# Nanobody design against CueR

The target is the HTH-type transcriptional regulator CueR from unclassified Limnohabitans.

Target sequence: MRISELSAKTQVSVHRLRRYEAAGLIVSQRLPNGYRDYDEKTVRLVVFIAMSREMGFSLPFIAEYVPKFQSGQLTPQDMIEAIQQRVADIDQVIAEHQALRKKLIDHIGWFKNKQRKSK

Starting nanobody (VHH), numbered sequentially along the chain: QVQLVESGGGVVQPGRSLRLSCAASGFTFSLVIMGWYRQAPGKQRELVAYIKPTTGDTRYADSVKGRFTISRDNSKNTMYLQMNSLKPEDTAVYYCARPNSSPYGENYWGQGTQVTVSS

Structure prediction before any mutation:
Amino acid sequence: MRISELSAKTQVSVHRLRRYEAAGLIVSQRLPNGYRDYDEKTVRLVVFIAMSREMGFSLPFIAEYVPKFQSGQLTPQDMIEAIQQRVADIDQVIAEHQALRKKLIDHIGWFKNKQRKSK
Amino acid sequence: QVQLVESGGGVVQPGRSLRLSCAASGFTFSLVIMGWYRQAPGKQRELVAYIKPTTGDTRYADSVKGRFTISRDNSKNTMYLQMNSLKPEDTAVYYCARPNSSPYGENYWGQGTQVTVSS
């Protein structure tokens, strides 16, 4: 199928499909006329990638799961493992922002004290 | 605070072995992928190996397959790299890493440990 049909079947824009191909996650076959052809198995793969992107996974991270997905060997345990890391990475960002927020509040106090002493 | 502390580097003759360790703290080690990267003088940092937390799935750079073995002990929050049949081209600073699952986050890095393989 052509990229426009793949886009319609998956509800993923042509622009995003080109990014997936440039990242090596999906492949096409060059036809003799120079057009790119995508097989029917690519539809399911694109849906998998798009759903993973909605959960906030990077394309490099998704790429480590694509071989198991394509071979039918991707288990619920594999997905739980990936999602648990996604949550752990979010928790780390929350902790870092909380620490920064505290530092900023402390700095406000320091400058308010300087204002009082300058009078 | 994510802390990654490498140890076990040194100077060895070609054909010998070294074992690197990475002690991790400040996060739930058993939930995240861990990896080893290396940077030789004048070169870009490259992936050596990584290991998934629950499935135990591993991936190796082609240049180290069959010679290096990554492992982890989740009970000790420690990752290891067993380096056998060392070659001069393995000379580099080796970094412990926690890869980030997000496209907007950076990996977490240790300070590195020097491995020098020379006759």

All structures and outcomes here are computed predictions, not experimental measurements.

## 1. S101W

Binder S101, in CDR3, rests against target F57, F61 and R86 and hydrogen-bonds to D89 and the S58 backbone. Of the two, the incumbent and the S101W candidate, the better predicted binder is the incumbent. The candidate has no reliable bound structure, so its contacts are unknown. Tryptophan is probably too bulky for this site.

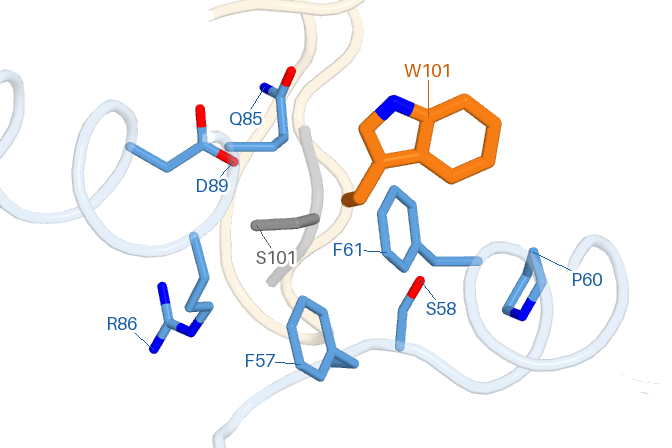
S101W, with the old side chain gray, the new one orange and target residues, including F57, F61 and D89, blue. Here and below, any dashes link polar atoms that lie close in one sampled model; a bond that most other predictions lack is treated as absent in the text.

## 2. D57A/R98G/S101D

Binder D57, in CDR2, forms a salt bridge with target K68 but lies near the like-charged D78. In CDR3, R98 engages target A88, D89 and Q92, and S101 also bonds to D89. When you put D57A/R98G/S101D into the binder, predicted affinity falls sharply. No dependable pose emerges. Removing salt bridges and placing an acid beside target D89 could both hurt, but their effects cannot be separated.

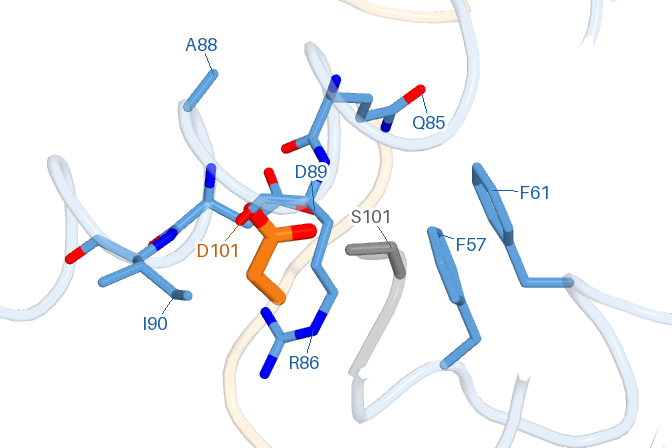
S101D, laid onto the incumbent's pose, near target F61, R86 and D89.

## 3. L31M/S101N/S102N

Binder L31, in CDR1, lies against target Q84. S101 sits by target F61 and D89, while its neighbour S102 only grazes target G56, S58 and R86. Applied to this binder, L31M/S101N/S102N is predicted to be highly detrimental to binding. The candidate cannot be placed with confidence. The asparagines might disturb CDR3, though no single mutation can be blamed.

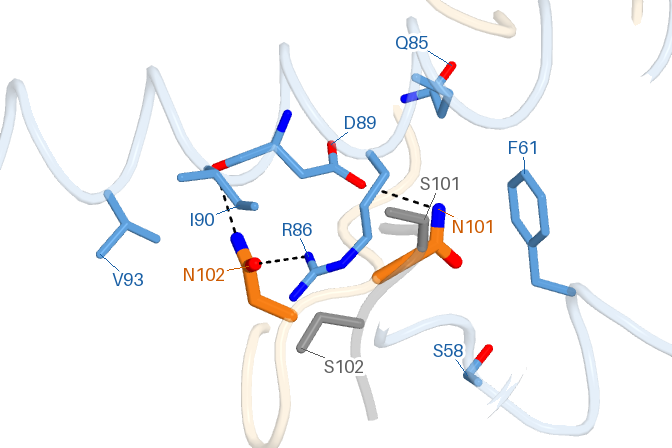
S101N and S102N beside target S58, R86 and D89.

## 4. K52R/P53G/S102D

In CDR2, binder K52 hydrogen-bonds to the target E64 backbone and contacts Y65 and E81. Binder P53 also meets E81, and S102 makes little contact. When K52R/P53G/S102D is applied, binding is expected to weaken greatly. The bound arrangement is uncertain. Replacing proline with glycine may loosen CDR2, but the other mutations could matter as much.

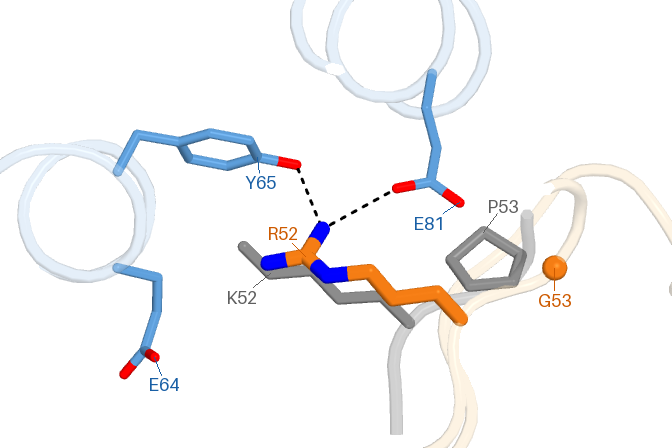
K52R and P53G with target E64, Y65 and E81.

## 5. G26S

Binder G26, in CDR1, just brushes target Q92. Our model estimates that G26S leaves binding about the same, so the incumbent stays. Serine makes equally faint contact, which suggests that this position is too peripheral to contribute much.

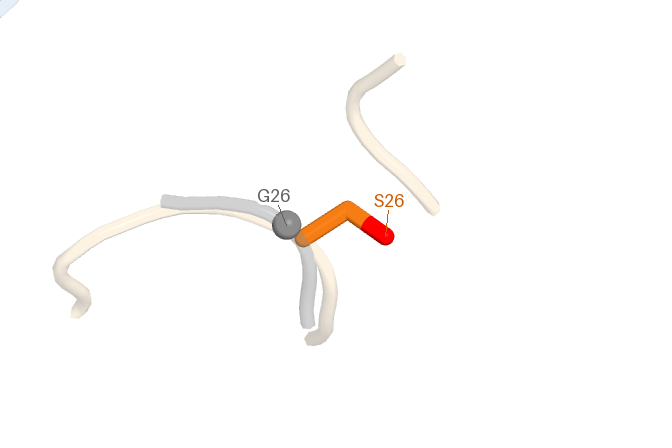
G26S, with no target residue near enough to draw.

## 6. L31E/T54N

Binder L31 contacts target Q84, while T54, in CDR2, lies against target Q77 and E81 and bonds to E81 through its backbone. Between the incumbent and L31E/T54N, the better predicted binder is the incumbent.

N54 keeps the E81 contacts and hydrogen-bonds to target Q84, but leaves Q77. E31 hardly reaches the target, and binder Y108 loses its hydrogen bond to target E96. The new bond apparently does not repay these losses.

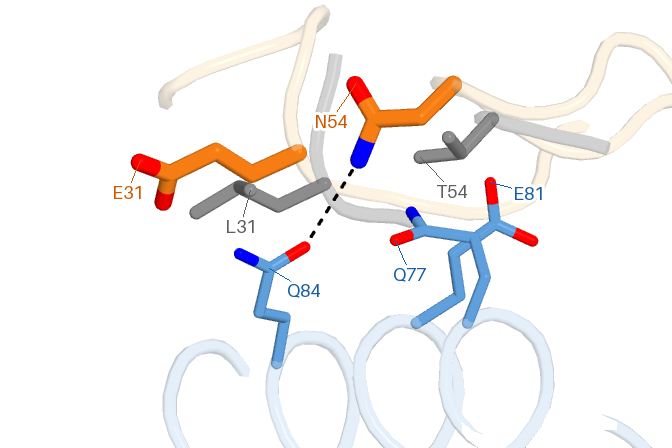
T54N and L31E near target Q77, E81 and Q84.

## 7. K52R

Binder K52, which reaches the target E64 backbone and lies along Y65 and E81, now changes alone. When you put K52R into the binder, predicted affinity falls.

Arginine gains a salt bridge with E81 but gives up the bond to E64. Binder I33 also loses its packing against target Q85, and binder Y108 its bond to E96. Since the charge is unchanged, lysine's shape and hydrogen-bond geometry probably matter here.

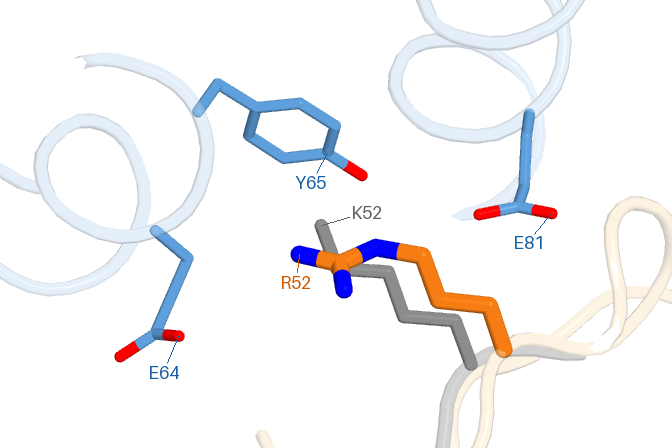
K52R among target E64, Y65 and E81.

## 8. K52S/S101T/P103R

Binder K52 spans target E64, Y65 and E81, S101 bonds to target S58 and D89, and P103, in CDR3, leans on S58. When K52S/S101T/P103R is applied, binding is expected to become far weaker. No trustworthy complex is obtained. Serine may be too short to replace lysine, and the new arginine may be repelled by target R19 and R53.

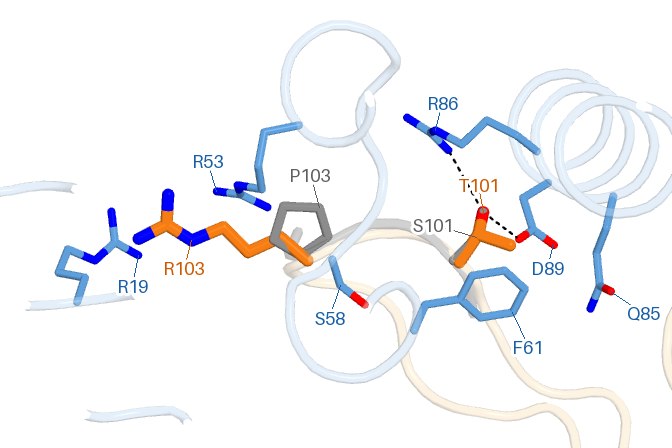
S101T and P103R near target R19, R53, S58 and D89.

## 9. S102Q/P103Y

Binder S102 skims the target surface, and P103 contacts S58 in a target loop. Applied to this binder, S102Q/P103Y is predicted to be detrimental to binding.

Q102 now meets target D89, and Y103 packs against and hydrogen-bonds to target R53 and G56. Binder T55 gains contact with target Q77, while binder Y108 loses its bond to E96. The contacts look richer overall and do not explain the decline.

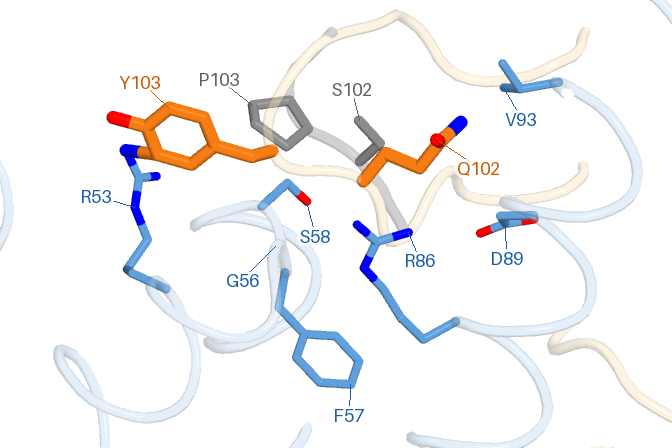
P103Y and S102Q with target R53, G56 and D89.

## 10. S101L

Binder S101 uses its hydroxyl to bond to target D89, next to the rings of F57 and F61. Our model estimates that S101L makes little difference to binding, and it is not carried forward.

Leucine retains the backbone bonds to target S58 and D89 and nestles against F57, F61 and Q85. Hydrophobic packing may offset the lost hydroxyl bond. The site seems to accept more than serine, although tryptophan fares poorly.

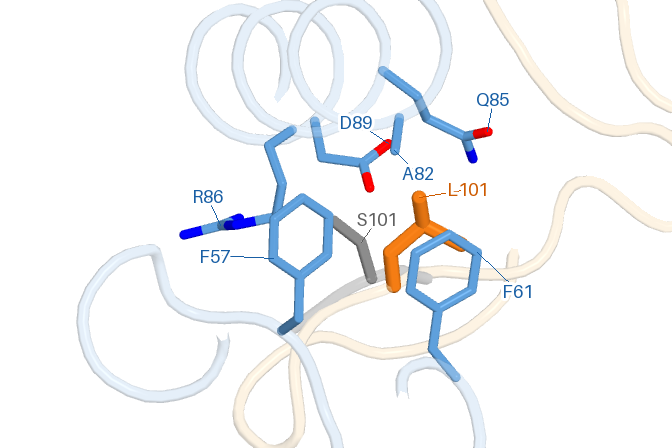
S101L beside target F57, F61, Q85 and D89.

## 11. G26N/S101L

Binder G26 is at the fringe near target Q92, and S101 bonds to target S58 and D89. Of the incumbent and G26N/S101L, neither is predicted to bind clearly better, so the starting design remains the incumbent. N26 scarcely contacts Q92. L101 again meets the target phenylalanines and keeps its S58 bond, though its backbone bond to D89 is absent. Both positions appear to tolerate these residues without benefit.

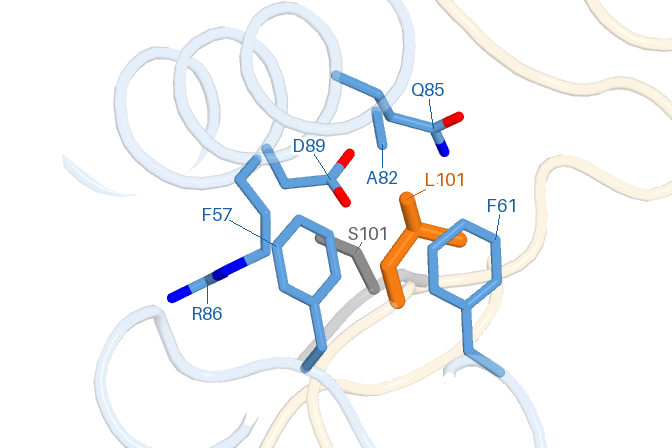
S101L with target F57, F61 and Q85.

## 12. I33M

Binder I33, in CDR1, contacts target F61 and Q85, and its backbone hydrogen-bonds to Q85. When you put I33M into the binder, predicted affinity rises, and this candidate becomes the incumbent.

Methionine keeps the F61 contact and the backbone bond, while its other packing shifts from Q85 to target E64. Binder K52 also settles against E64. A longer, unbranched hydrophobic side chain probably follows this helix surface better than the branched isoleucine does.

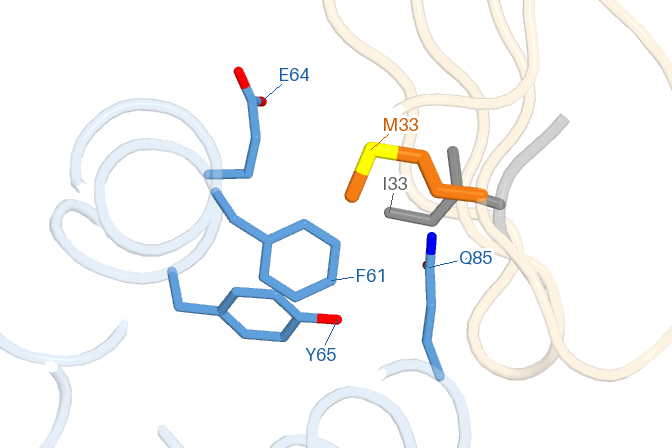
I33M among target F61, E64, Y65 and Q85.

## 13. Y50R/P103E

In the incumbent, CDR2 residue Y50 rests on target E64, and P103 on target S58. Applied to this binder, Y50R/P103E is predicted to be beneficial for binding, and both mutations join I33M.

R50 forms a salt bridge with E64. E103 forms one with target R53 and makes a backbone hydrogen bond to G56. Each mutation sets an opposite charge beside a charged target residue, a likely source of the gain, although this candidate cannot divide the credit.

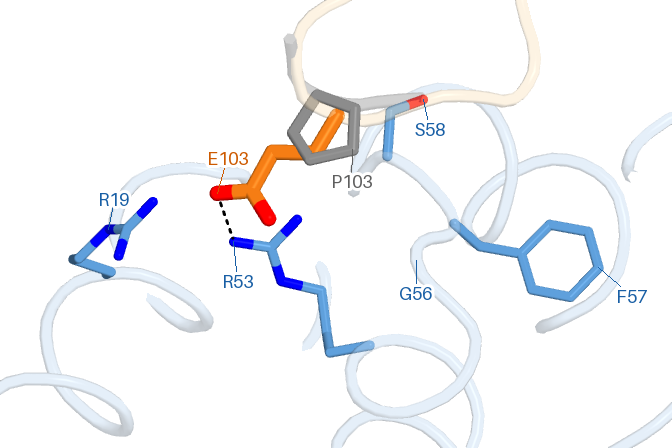
P103E near target R19, R53, G56 and S58.

## 14. F27S/K52H

Binder F27, in CDR1, has only glancing contact with target Q92, whereas K52 lies against target E64, Y65 and E81 and bonds to the E64 backbone. When F27S/K52H is applied, binding is expected to weaken severely. There is no reliable pose to inspect. Histidine is shorter than lysine and mostly uncharged, and F27 may support the CDR1 fold, so either mutation could be responsible.

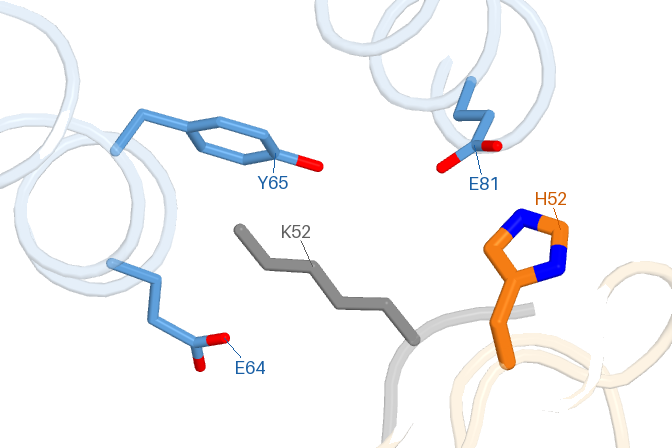
K52H with target E64, Y65 and E81.

## 15. T55S/P99R/Y104N

Binder T55, in CDR2, contacts and hydrogen-bonds to target E81. In CDR3, the P99 backbone bonds to target Q85, and Y104 has no lasting contact. Our model estimates that T55S/P99R/Y104N boosts binding, and all three mutations enter the incumbent.

R99 keeps the backbone bond and adds a salt bridge with target E64. S55 preserves the hydrogen bonds to E81, and N104 remains unengaged. Binder M33 gains contact with target Y65 and S101 with Q85, while L31 leaves Q84. The added charge pairing is a plausible cause, but P99R is not tested alone.

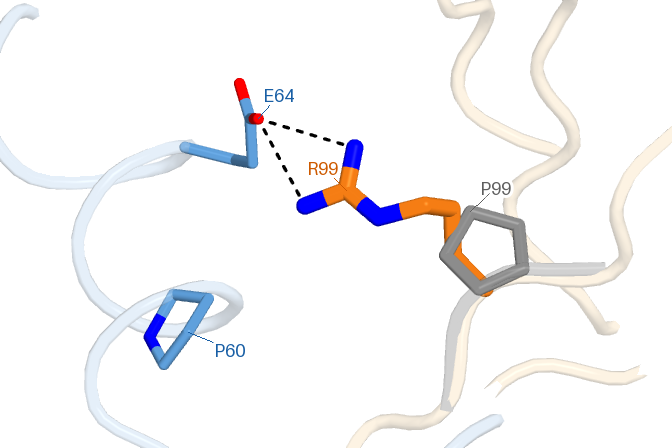
P99R beside target P60 and E64.

## 16. R50Y

Binder R50 forms a salt bridge with target E64, and R50Y restores the starting tyrosine. Of the two designs, the better predicted binder is the incumbent.

Tyrosine still lies against E64 but cannot pair with its charge, and binder M33 loses target Y65. Gains elsewhere, such as binder L31 returning to target Q84, do not compensate. This reversion isolates position 50 and suggests that its positive charge helps even with other arginines around E64.

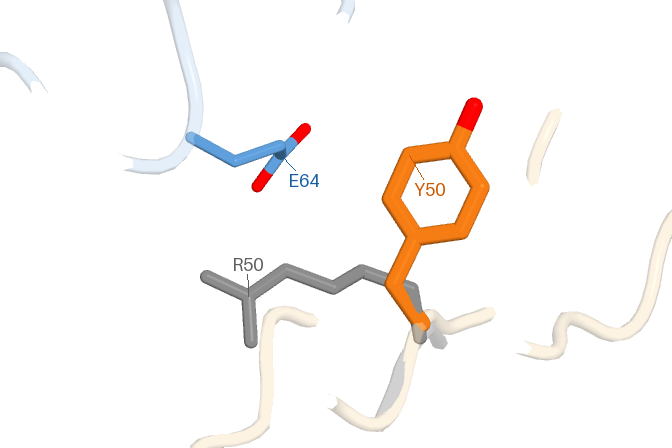
R50Y next to target E64.

## 17. R99Y/S101T

Binder R99 pairs with target E64 and bonds to Q85, while S101 sits among target F57, F61, Q85, R86 and D89. When you put R99Y/S101T into the binder, predicted affinity falls.

Y99 retains only the backbone bond to Q85. T101 adds contacts, including a hydrogen bond to R86. Binder E103 gains a salt bridge with target R19 but loses its G56 bond, and binder V2 and R98 lose interactions with target Q92. The missing E64 salt bridge may explain the drop, though threonine could also shift the loop.

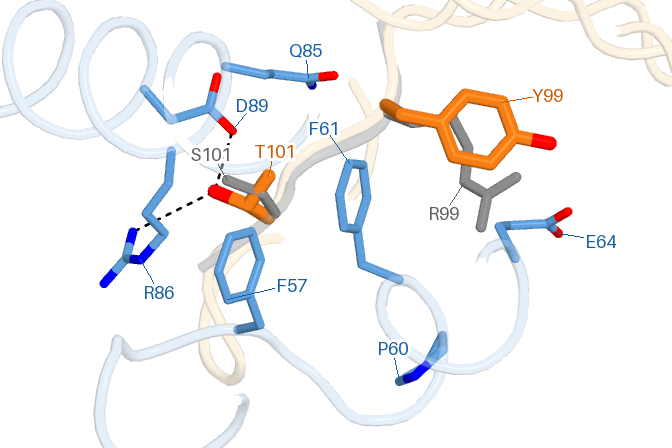
S101T and R99Y with target F61, E64, R86 and D89.

## 18. M33I/R50Y/E103P

Binder M33 covers target F61, E64 and Y65, R50 pairs with E64, and E103 engages target R53 and G56. Applied to this binder, the reversion M33I/R50Y/E103P is predicted to be strongly detrimental to binding.

I33 packs only against F61, though its backbone bond to target Q85 survives. Y50 hardly reaches E64, and P103 lies on the target loop without the salt bridge or backbone bond. The loss exceeds that of R50Y alone, suggesting that M33, E103 or both also contribute.

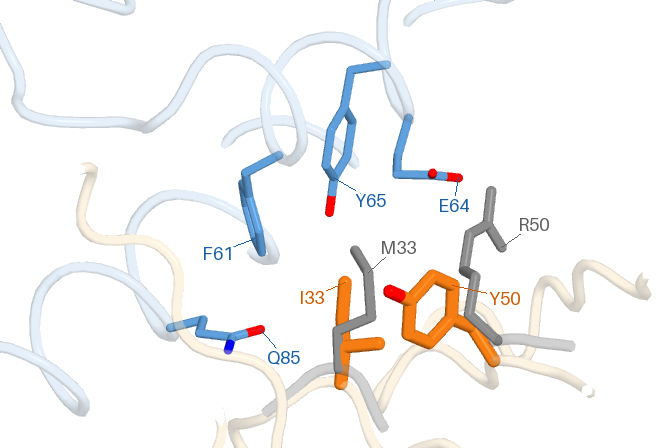
M33I and R50Y near target F61, E64, Y65 and Q85.

## 19. R98G/E103D

Binder R98 forms a salt bridge with target D89 and a hydrogen bond to Q92, while E103 pairs with target R53. When R98G/E103D is applied, binding is expected to weaken greatly. The candidate finds no convincing pose. Glycine removes the arginine's side-chain interactions, and aspartate may be too short to reach R53. Both candidates carrying R98G fare very poorly, but neither isolates it.

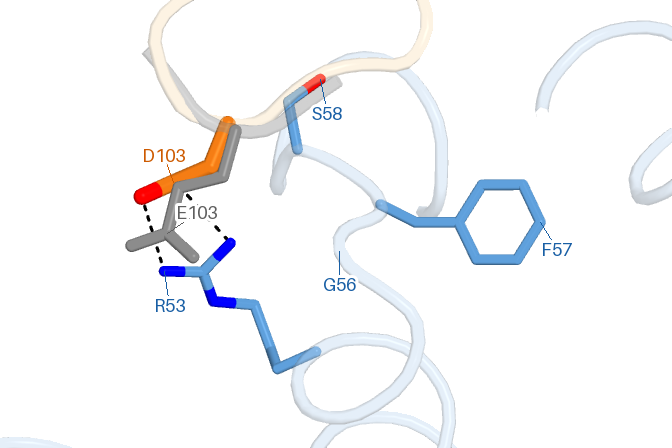
E103D beside target R53, G56, F57 and S58.

## Final design

The best design is candidate 15, which carries I33M/Y50R/T55S/P99R/P103E/Y104N relative to the start. It is predicted to bind far better than the starting nanobody, and its interface is modelled with confidence.

Final sequence: QVQLVESGGGVVQPGRSLRLSCAASGFTFSLVMMGWYRQAPGKQRELVARIKPTSGDTRYADSVKGRFTISRDNSKNTMYLQMNSLKPEDTAVYYCARRNSSENGENYWGQGTQVTVSS

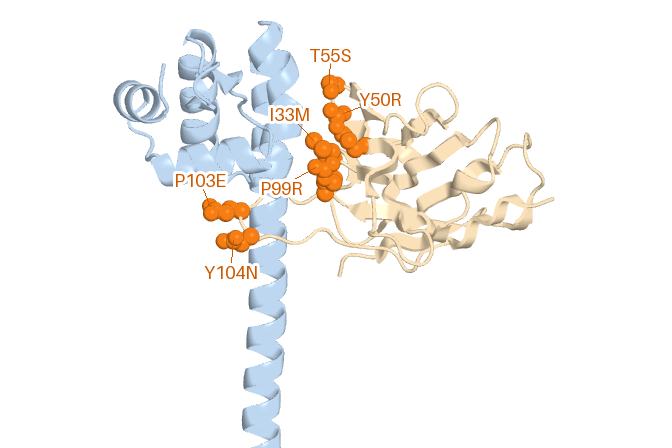
The final complex, with the target pale blue, the binder pale orange and side chains that differ from the start shown as orange spheres.

## What the target wants from a binder

The predictions favor positive charge around target E64, supplied by binder R50, R59 and R99, with the most direct evidence for R50. Nearby, they favor a flexible hydrophobic methionine at binder position 33, against target F61 and Y65. At position 52 they prefer lysine, which reaches the E64 backbone. Even arginine is a poorer fit there. Binder residues 53 to 55 complete the contact with target E81.

In CDR3, the favored design places R98 against target D89 and Q92, and an acidic E103 against target R53. Position 101 takes serine or leucine about equally well, and both preserve the backbone bond to target S58 and the packing against F57 and F61. Position 26 offers no gain with the residues tried.

The predictions argue against tryptophan at 101, a return to tyrosine at 50 and replacing K52. With less certainty, because the mutations come in groups, they also disfavor glycine at 53 or 98, an acid at 101 and arginine at 103. Extra contacts alone do not ensure better predicted binding, particularly when established ones are lost in exchange.